# A minibinder for sesame Protein yippee-like

The target is Protein yippee-like from Sesamum.

Target sequence: MGKIIFKEFNQRSPEYLMCKECEAPLALPQDFHCVCPEVGAEGLVFNDRMILNVAVDDENDRLWSVGPLNHIVADVSCIRCREVLGYKYIQVDDRQQTVQNGMLNFKKEMVQRRHGEEVIDGEAPEAVQVNIQ

Starting binder: HVREIETSEPAADALADFFQAVIPLLKRLEREGFSEDIIAEARRIKDKFLADPNVQRSSYVLRVGKEAIGRLMRRVREAEAQ

Co-folded model of the target and the binder:
Amino acid sequence: MGKIIFKEFNQRSPEYLMCKECEAPLALPQDFHCVCPEVGAEGLVFNDRMILNVAVDDENDRLWSVGPLNHIVADVSCIRCREVLGYKYIQVDDRQQTVQNGMLNFKKEMVQRRHGEEVIDGEAPEAVQVNIQ
Amino acid sequence: HVREIETSEPAADALADFFQAVIPLLKRLEREGFSEDIIAEARRIKDKFLADPNVQRSSYVLRVGKEAIGRLMRRVREAEAQ
Repeated sequence: MGKIIFKEFNQRSPEYLMCKECEAPLALPQDFHCVCPEVGAEGLVFNDRMILNVAVDDENDRLWSVGPLNHIVADVSCIRCREVLGYKYIQVDDRQQTVQNGMLNFKKEMVQRRHGEEVIDGEAPEAVQVNIQ
Repeated sequence: HVREIETSEPAADALADFFQAVIPLLKRLEREGFSEDIIAEARRIKDKFLADPNVQRSSYVLRVGKEAIGRLMRRVREAEAQ
């Protein structure tokens, strides 16, 4: 009989992204890549380095057409409450260079951010400022 | 640095079923403007399991939670009948 491994960040992680409905921890701000280039701040794109407690339905991946771009994506769901949280880029359109295959795009309305004892709505994590010459 | 918690598949399924019952209920209660004491009870029922690390024993706690949902639903139906 199989087992499900639920994971938590240690107490030294003062801020993390979590499922809005069941508070399962999902991601760290340091892995935030960008807001979704196609939908803006409603999509929060993360590197797949340290993503916790999600299931990716890549057996039922689908075409996502947005403007001139065509991506292949797979639904990403919470393993605790099983709500769909967003999607994973399986194959990014060659013309899109901001996001990469394997990155996860969380829907803002499905996530929230914990900072210590405080819970904040699913806003994009603070970005490192990039100085433009 | 992550901490891992093992959960049997039946316990994980029961927990998911619980959330799939209570999440839509809470959203409905808020949308339809039920009294704050009914909404607060639904939230307390959902929150009871958010921080519980003892997933192997949660089937008993989930049964108690499902019974609480049942009592809440009877209150909701009574409120609708008035």

Every structure and binding effect described here was predicted by computer, and none was measured.

## Helix 1 and the N-terminal strand

The first design swapped the binder's Ala16 to Met, Ile23 to Phe, Phe49 to Tyr and Leu50 to Ala. It was far inferior by the score to the starting binder, the initial reference. Ala16, Ile23 and Leu50 had rested against the target's Arg82, Glu21 and Cys22/Glu23, respectively. Resizing them together may have spoiled the fit, but the model found no reliable placement.

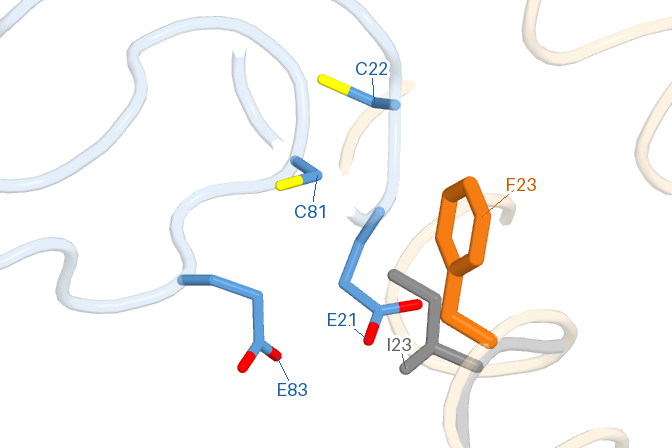
Ile23 to Phe, overlaid on the earlier pose near target Glu21, Cys22, Cys81 and Glu83, with the old side chain gray, the new one orange and target residues blue. These views use one predicted model apiece and draw its polar contacts as dashes; some don't hold up in repeat predictions, and the text doesn't count them.

With His1 to Gln, Thr7 to Val and Asp37 to Glu, the modelled interface improved, and this design became the reference. Gln1 kept only the backbone pairing with target Asn10, while position 37 stayed off the interface. Val7 preserved the backbone hydrogen bond to target Ile4 and added packing against target Phe6. Replacing threonine's hydroxyl with a methyl plausibly suited that aromatic neighbor, though no swap was tested alone.

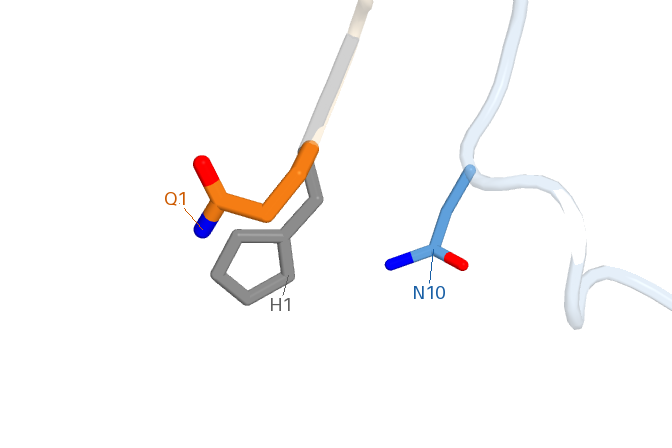
His1 to Gln beside target Asn10.

Next came Glu9 to Pro, Pro10 to Ala, Ile23 to Arg and Gln56 to Arg, which made binding less likely, by the model. Arg23 formed salt bridges with target Glu21 and Glu83, and Arg56 with target Glu8. However, Pro9, lacking an amide hydrogen, lost the backbone bond to target Gly2, and Ala10 let go of target Met1. These losses may have outweighed the new charge pairs.

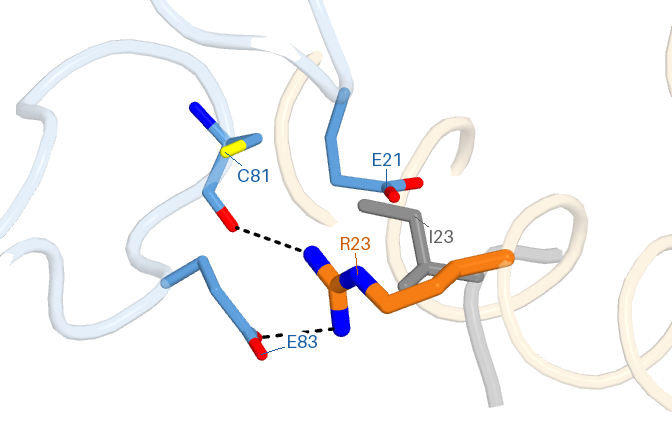
Ile23 to Arg near target Glu21, Cys81 and Glu83.

Swapping Glu6 to Lys and Ala16 to Val made the modelled interface deteriorate sharply. Lys6 only grazed target Ile5, where Glu6 had packed, and brought a positive charge near target Lys3. Val16 still met target Arg82, but the binder's Asp13 lost its salt bridge there, and its Gln20 lost hydrogen bonds to target Cys81 and Glu83. The branched valine may have crowded helix 1 off this loop.

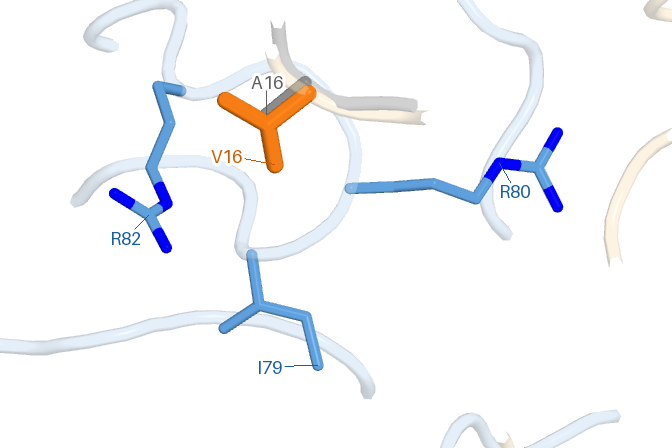
Ala16 to Val near target Ile79, Arg80 and Arg82.

## The target's cysteine loops and strand edge

A design with Pro53 to Asn and Glu78 to Ala was superior by the score and took over as the reference. Pro53 had only brushed target Glu8, and neither new residue made lasting contact. Elsewhere, binder Ala51 gained a backbone hydrogen bond with target Cys22, and binder Val55 reached target Phe6, suggesting an indirect effect through backbone adjustment.

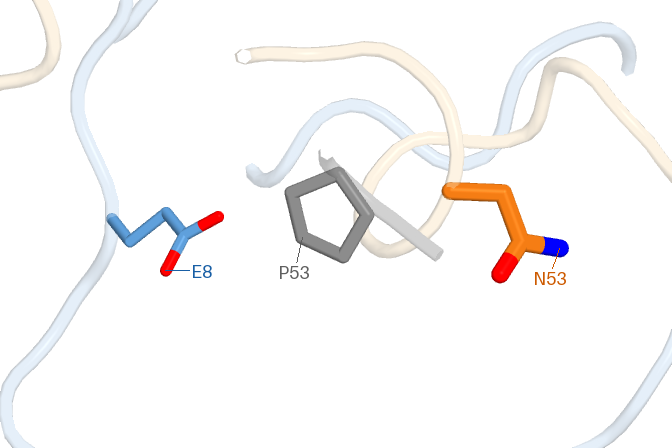
Pro53 to Asn near target Glu8.

Phe19 to Trp with Leu50 to Gln left the binder much less likely to bind, by the model. Trp19 still lay against target Cys22 and Cys81, and Gln50 even added a hydrogen bond to the backbone of target Glu21. But binder Ala51 lost its bond to target Cys22, so the larger ring or the polar glutamine may have shifted this region.

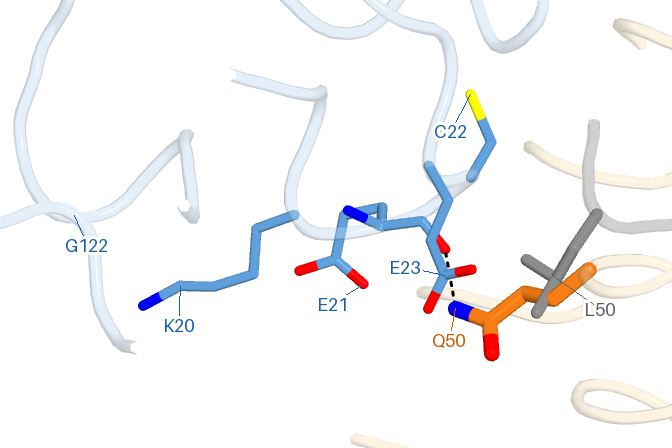
Leu50 to Gln near target Lys20, Glu21, Cys22 and Glu23.

The combination of Arg3 to Asn, Ser8 to Asn, Ala12 to Gly and Ile23 to Pro was far inferior by the score, with no dependable docking. Arg3 had formed a salt bridge with target Glu8, and Ala12 had touched target Ile4. Glycine and proline both tend to destabilize helices, so helix 1 itself may have suffered.

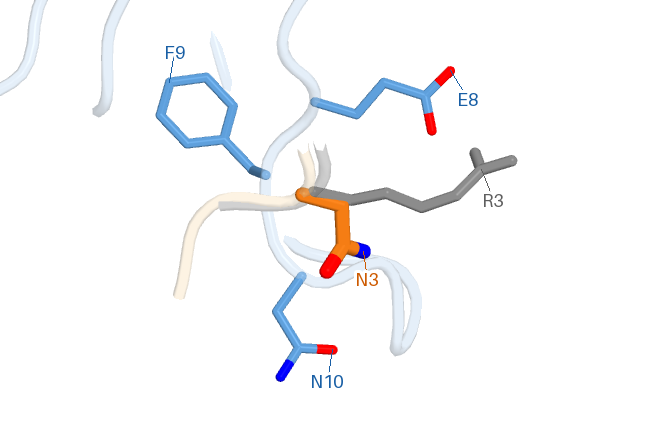
Arg3 to Asn near target Glu8, Phe9 and Asn10.

After Asp13 to Glu, Glu37 to Asp, Ile39 to Ala and Lys66 to Arg, the modelled interface deteriorated greatly. Glu13 retained the salt bridge to target Arg82, and the other swapped positions lay away from the target. The bond between binder Ala51 and target Cys22 disappeared again, but the contacts did not explain why.

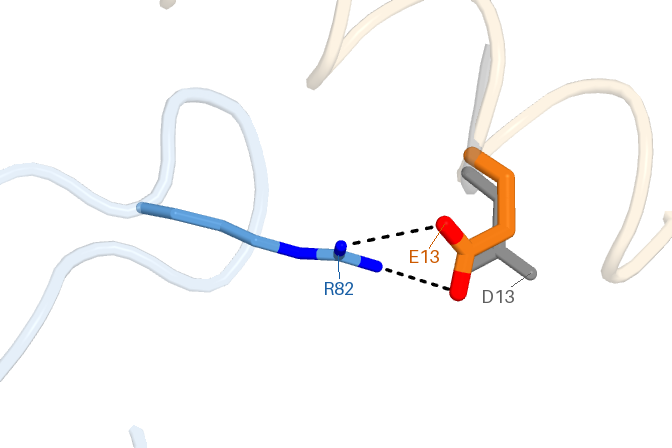
Asp13 to Glu beside target Arg82.

Glu9 to Gly and Asn54 to Asp gave a design much less likely to bind, by the model. Gly9 kept the backbone bond to target Gly2 but had no side chain to cover target Gly2 and Ile4, which probably mattered. Position 54 made no steady contact before or after, although nearby Ala51 again lost target Cys22.

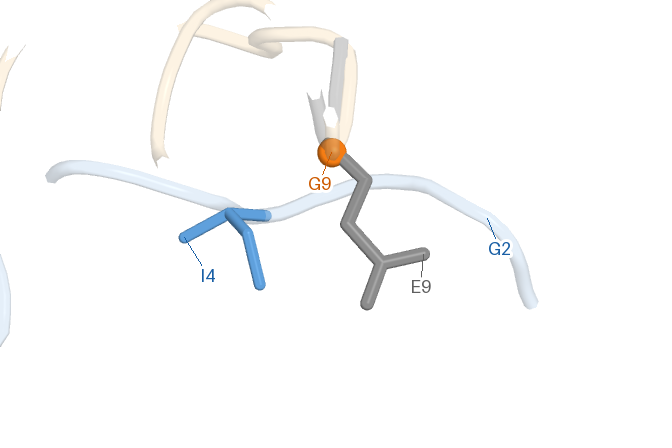
Glu9 to Gly near target Gly2 and Ile4.

## Around the target's Phe6 and Glu83

Another design carried Val7 to Leu, Ile23 to Lys and Asp47 to Ile. By the score it was far inferior, and its position on the target was uncertain. Val7 had packed against target Phe6, Ile23 against target Glu21, Cys81 and Glu83, and Asp47 against nothing consistently. Leucine favors strands less than valine does, but the cause remained open.

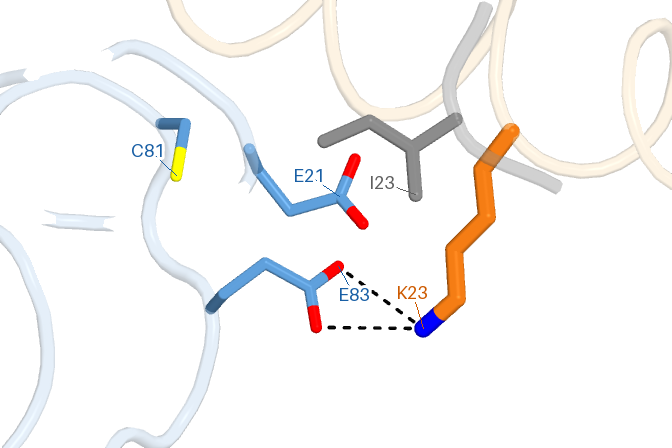
Ile23 to Lys near target Glu21, Cys81 and Glu83.

Arg3 to His, Ile5 to Glu, Leu15 to Glu and Ile23 to Arg together caused a large deterioration of the modelled interface. No trustworthy pose emerged. Ile5 had lain against target Glu8, and Leu15 against target Phe6 and Arg80. The new glutamates could have placed charge beside a like charge and an aromatic ring.

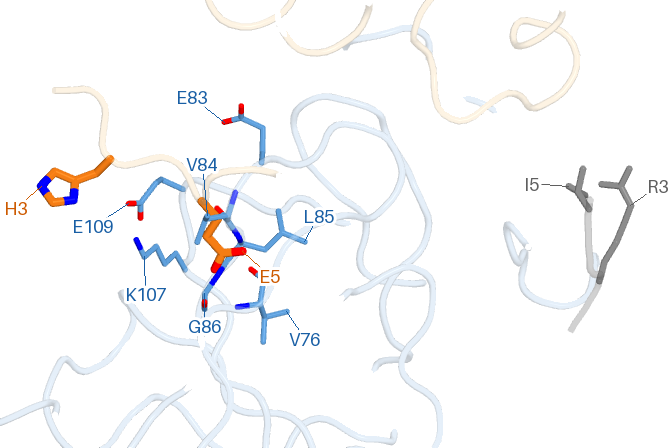
Arg3 to His and Ile5 to Glu, overlaid on the earlier pose, with target Val76, Glu83, Val84, Leu85, Gly86, Lys107 and Glu109 drawn.

For Arg3 to Lys, Val7 to Phe and Gln20 to Arg, the model rated binding much less likely. Backbone pairing survived, and Phe7 still touched target Phe6, but Lys3 made no salt bridge with target Glu8. Arg20 gave up glutamine's hydrogen bonds to target Cys81 and Glu83 and hovered near target Arg82, which may have repelled it. Binder Ala51 and Val55 also lost their contacts.

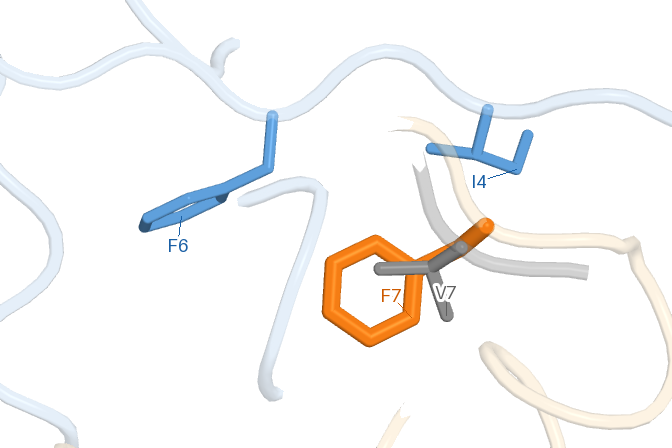
Val7 to Phe near target Ile4 and Phe6.

Ser8 to Trp plus Ile23 to Met proved far inferior by the score and could not be placed with confidence. Ser8 had only skimmed target Gly2 and Lys3, while Ile23 had packed by target Glu21, Cys81 and Glu83. Tryptophan may have been too bulky at the strand's end, though methionine could also have contributed.

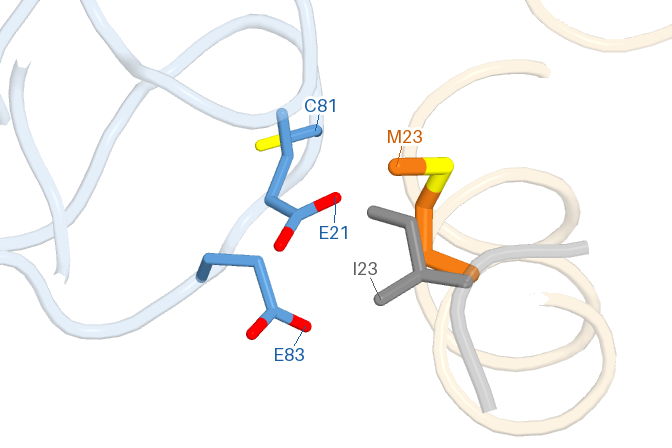
Ile23 to Met, overlaid on the earlier pose near target Glu21, Cys81 and Glu83.

The modelled interface deteriorated severely with Gln1 to Arg, Glu9 to Asp, Ala16 to Val and Lys27 to Gln. Without a reliable pose, the reasons were speculative. Aspartate offered less carbon than Glu9 to lay over target Gly2 and Ile4, and valine again added bulk where Ala16 had met target Arg82.

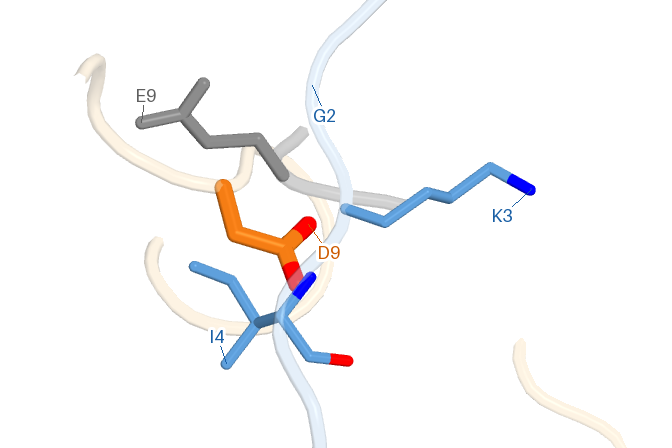
Glu9 to Asp, overlaid on the earlier pose near target Gly2, Lys3 and Ile4.

Pairing Asp13 to Glu with Ile23 to Lys made binding more likely, by the model, and set a new reference. Lys23 packed against target Glu21 and Glu83 and formed a salt bridge with the latter, a sensible match for this acidic patch. Binder Ala12 and Tyr60 gained contact with target Phe6. Meanwhile, Glu13 lost the salt bridge to target Arg82, and binder Lys46 released target Glu21. Both swaps had appeared in far inferior designs, so the accompanying changes evidently mattered.

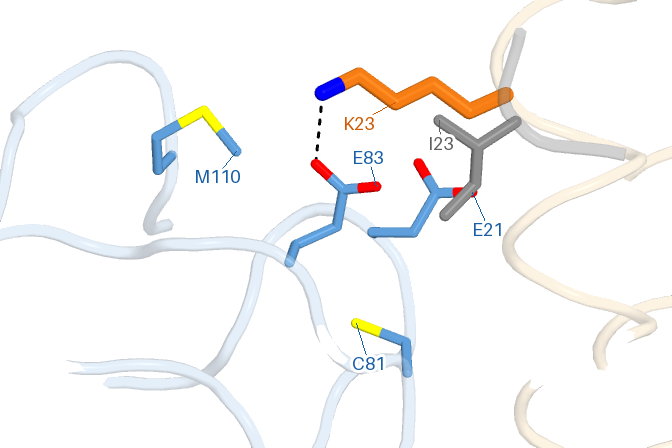
Ile23 to Lys near target Glu21, Cys81, Glu83 and Met110.

## The target's N-terminus and Glu8

Glu9 to Leu, Ile39 to Ala, Asn53 to Pro and Ser58 to Asp produced a design superior by the score, which became the reference. Only Leu9 among them touched the target steadily. It kept glutamate's contacts with target Gly2 and Ile4, perhaps offering a better nonpolar match. Binder Ala16 reached target Cys81, and binder Tyr60 hydrogen-bonded to target Glu8, which lost its salt bridges to binder Arg3 and Arg63. Proline's return showed that Asn53 was dispensable.

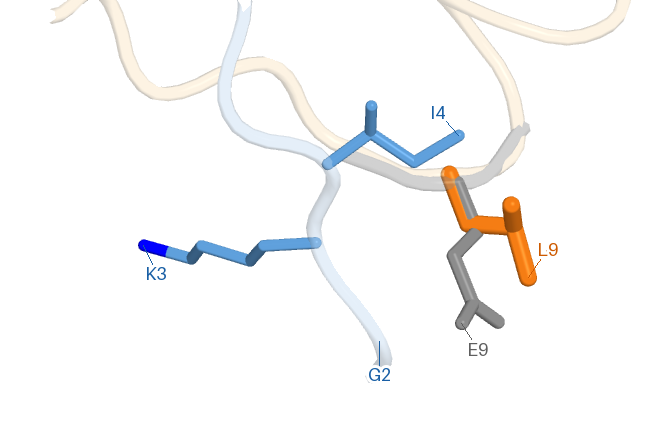
Glu9 to Leu near target Gly2, Lys3 and Ile4.

With Ile5 to Pro, Leu9 to Met and Tyr60 to Ile, the modelled interface deteriorated markedly. Ile60 lost tyrosine's hydrogen bonds to target Glu8 and Arg80 and most of its contact with target Phe6. Met9 no longer covered target Ile4. Pro5 still paired with target Phe6, but proline lacks the amide hydrogen for full strand pairing. The salt bridges to target Glu8 returned, apparently without compensating.

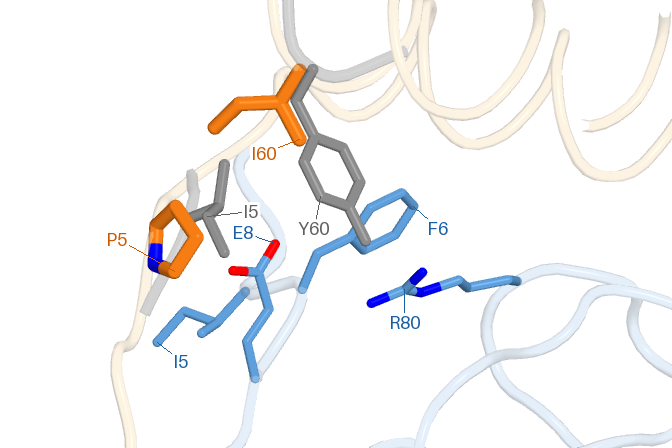
Ile5 to Pro and Tyr60 to Ile near target Ile5, Phe6, Glu8 and Arg80.

A design combining Arg3 to Tyr, Ile5 to Val, Leu15 to Phe and Val22 to Ile was inferior by the score. Tyr3 packed against target Glu8 while the shorter Val5 stopped doing so, and Ile22 made no lasting contact. Phe15 reached target Phe6, but binder Ala12 lost that ring and binder Val64 lost target Arg80. The larger side chain may simply have displaced its neighbors.

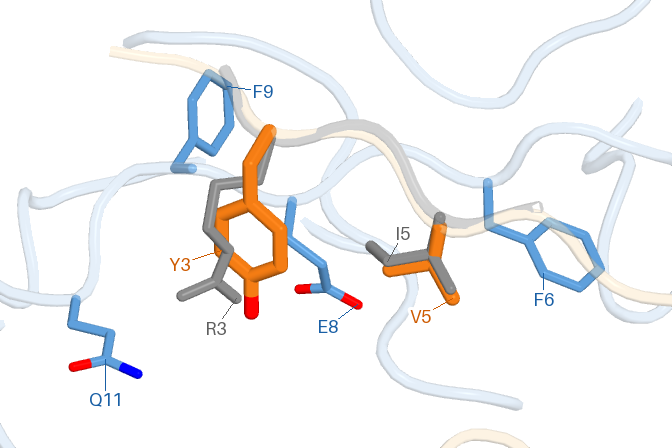
Arg3 to Tyr and Ile5 to Val near target Phe6, Glu8, Phe9 and Gln11.

## The whole interface

The best design was the reference that introduced Leu9. It was far superior to the starting binder by the score, with a confidently predicted interface. It carried Gln1, Val7, Leu9, Glu13, Lys23, Glu37, Ala39, Asp58 and Ala78 as its changes.

Final binder: QVREIEVSLPAAEALADFFQAVKPLLKRLEREGFSEEIAAEARRIKDKFLADPNVQRDSYVLRVGKEAIGRLMRRVRAAEAQ

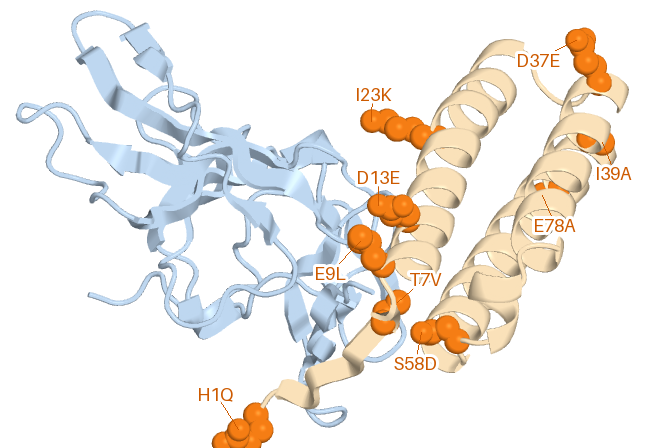
The final complex, with the target pale blue, the binder pale orange and side chains that differ from the start as orange spheres.

The predictions favored a binder strand whose positions 1, 3, 5, 7 and 9 paired through the backbone with the target's Asn10, Glu8, Phe6, Ile4 and Gly2. Nonpolar Ile5, Val7 and Leu9 suited this edge, and binder Glu6 complemented target Lys3.

On helix 1, they favored small alanines at 12 and 16, Leu15 against target Arg80, and Phe19 against target Cys22 and Cys81. The binder's polar partners were Asp17 for target Arg82, Gln20 for target Cys81 and Glu83, and Lys23 for target Glu83. On helix 4, Tyr60 offered a ring to target Phe6 and a hydroxyl to target Glu8 and Arg80, while binder Arg71 paired with target Glu23.

The predictions disfavored designs with proline at binder positions 5, 9 or 23, glycine at 9 or 12, extra bulk at 7, 8, 16 or 19, or positive charge at 6 or 20. Added salt bridges did not ensure a better modelled interface. Because swaps always came in groups, each of these preferences remained an inference.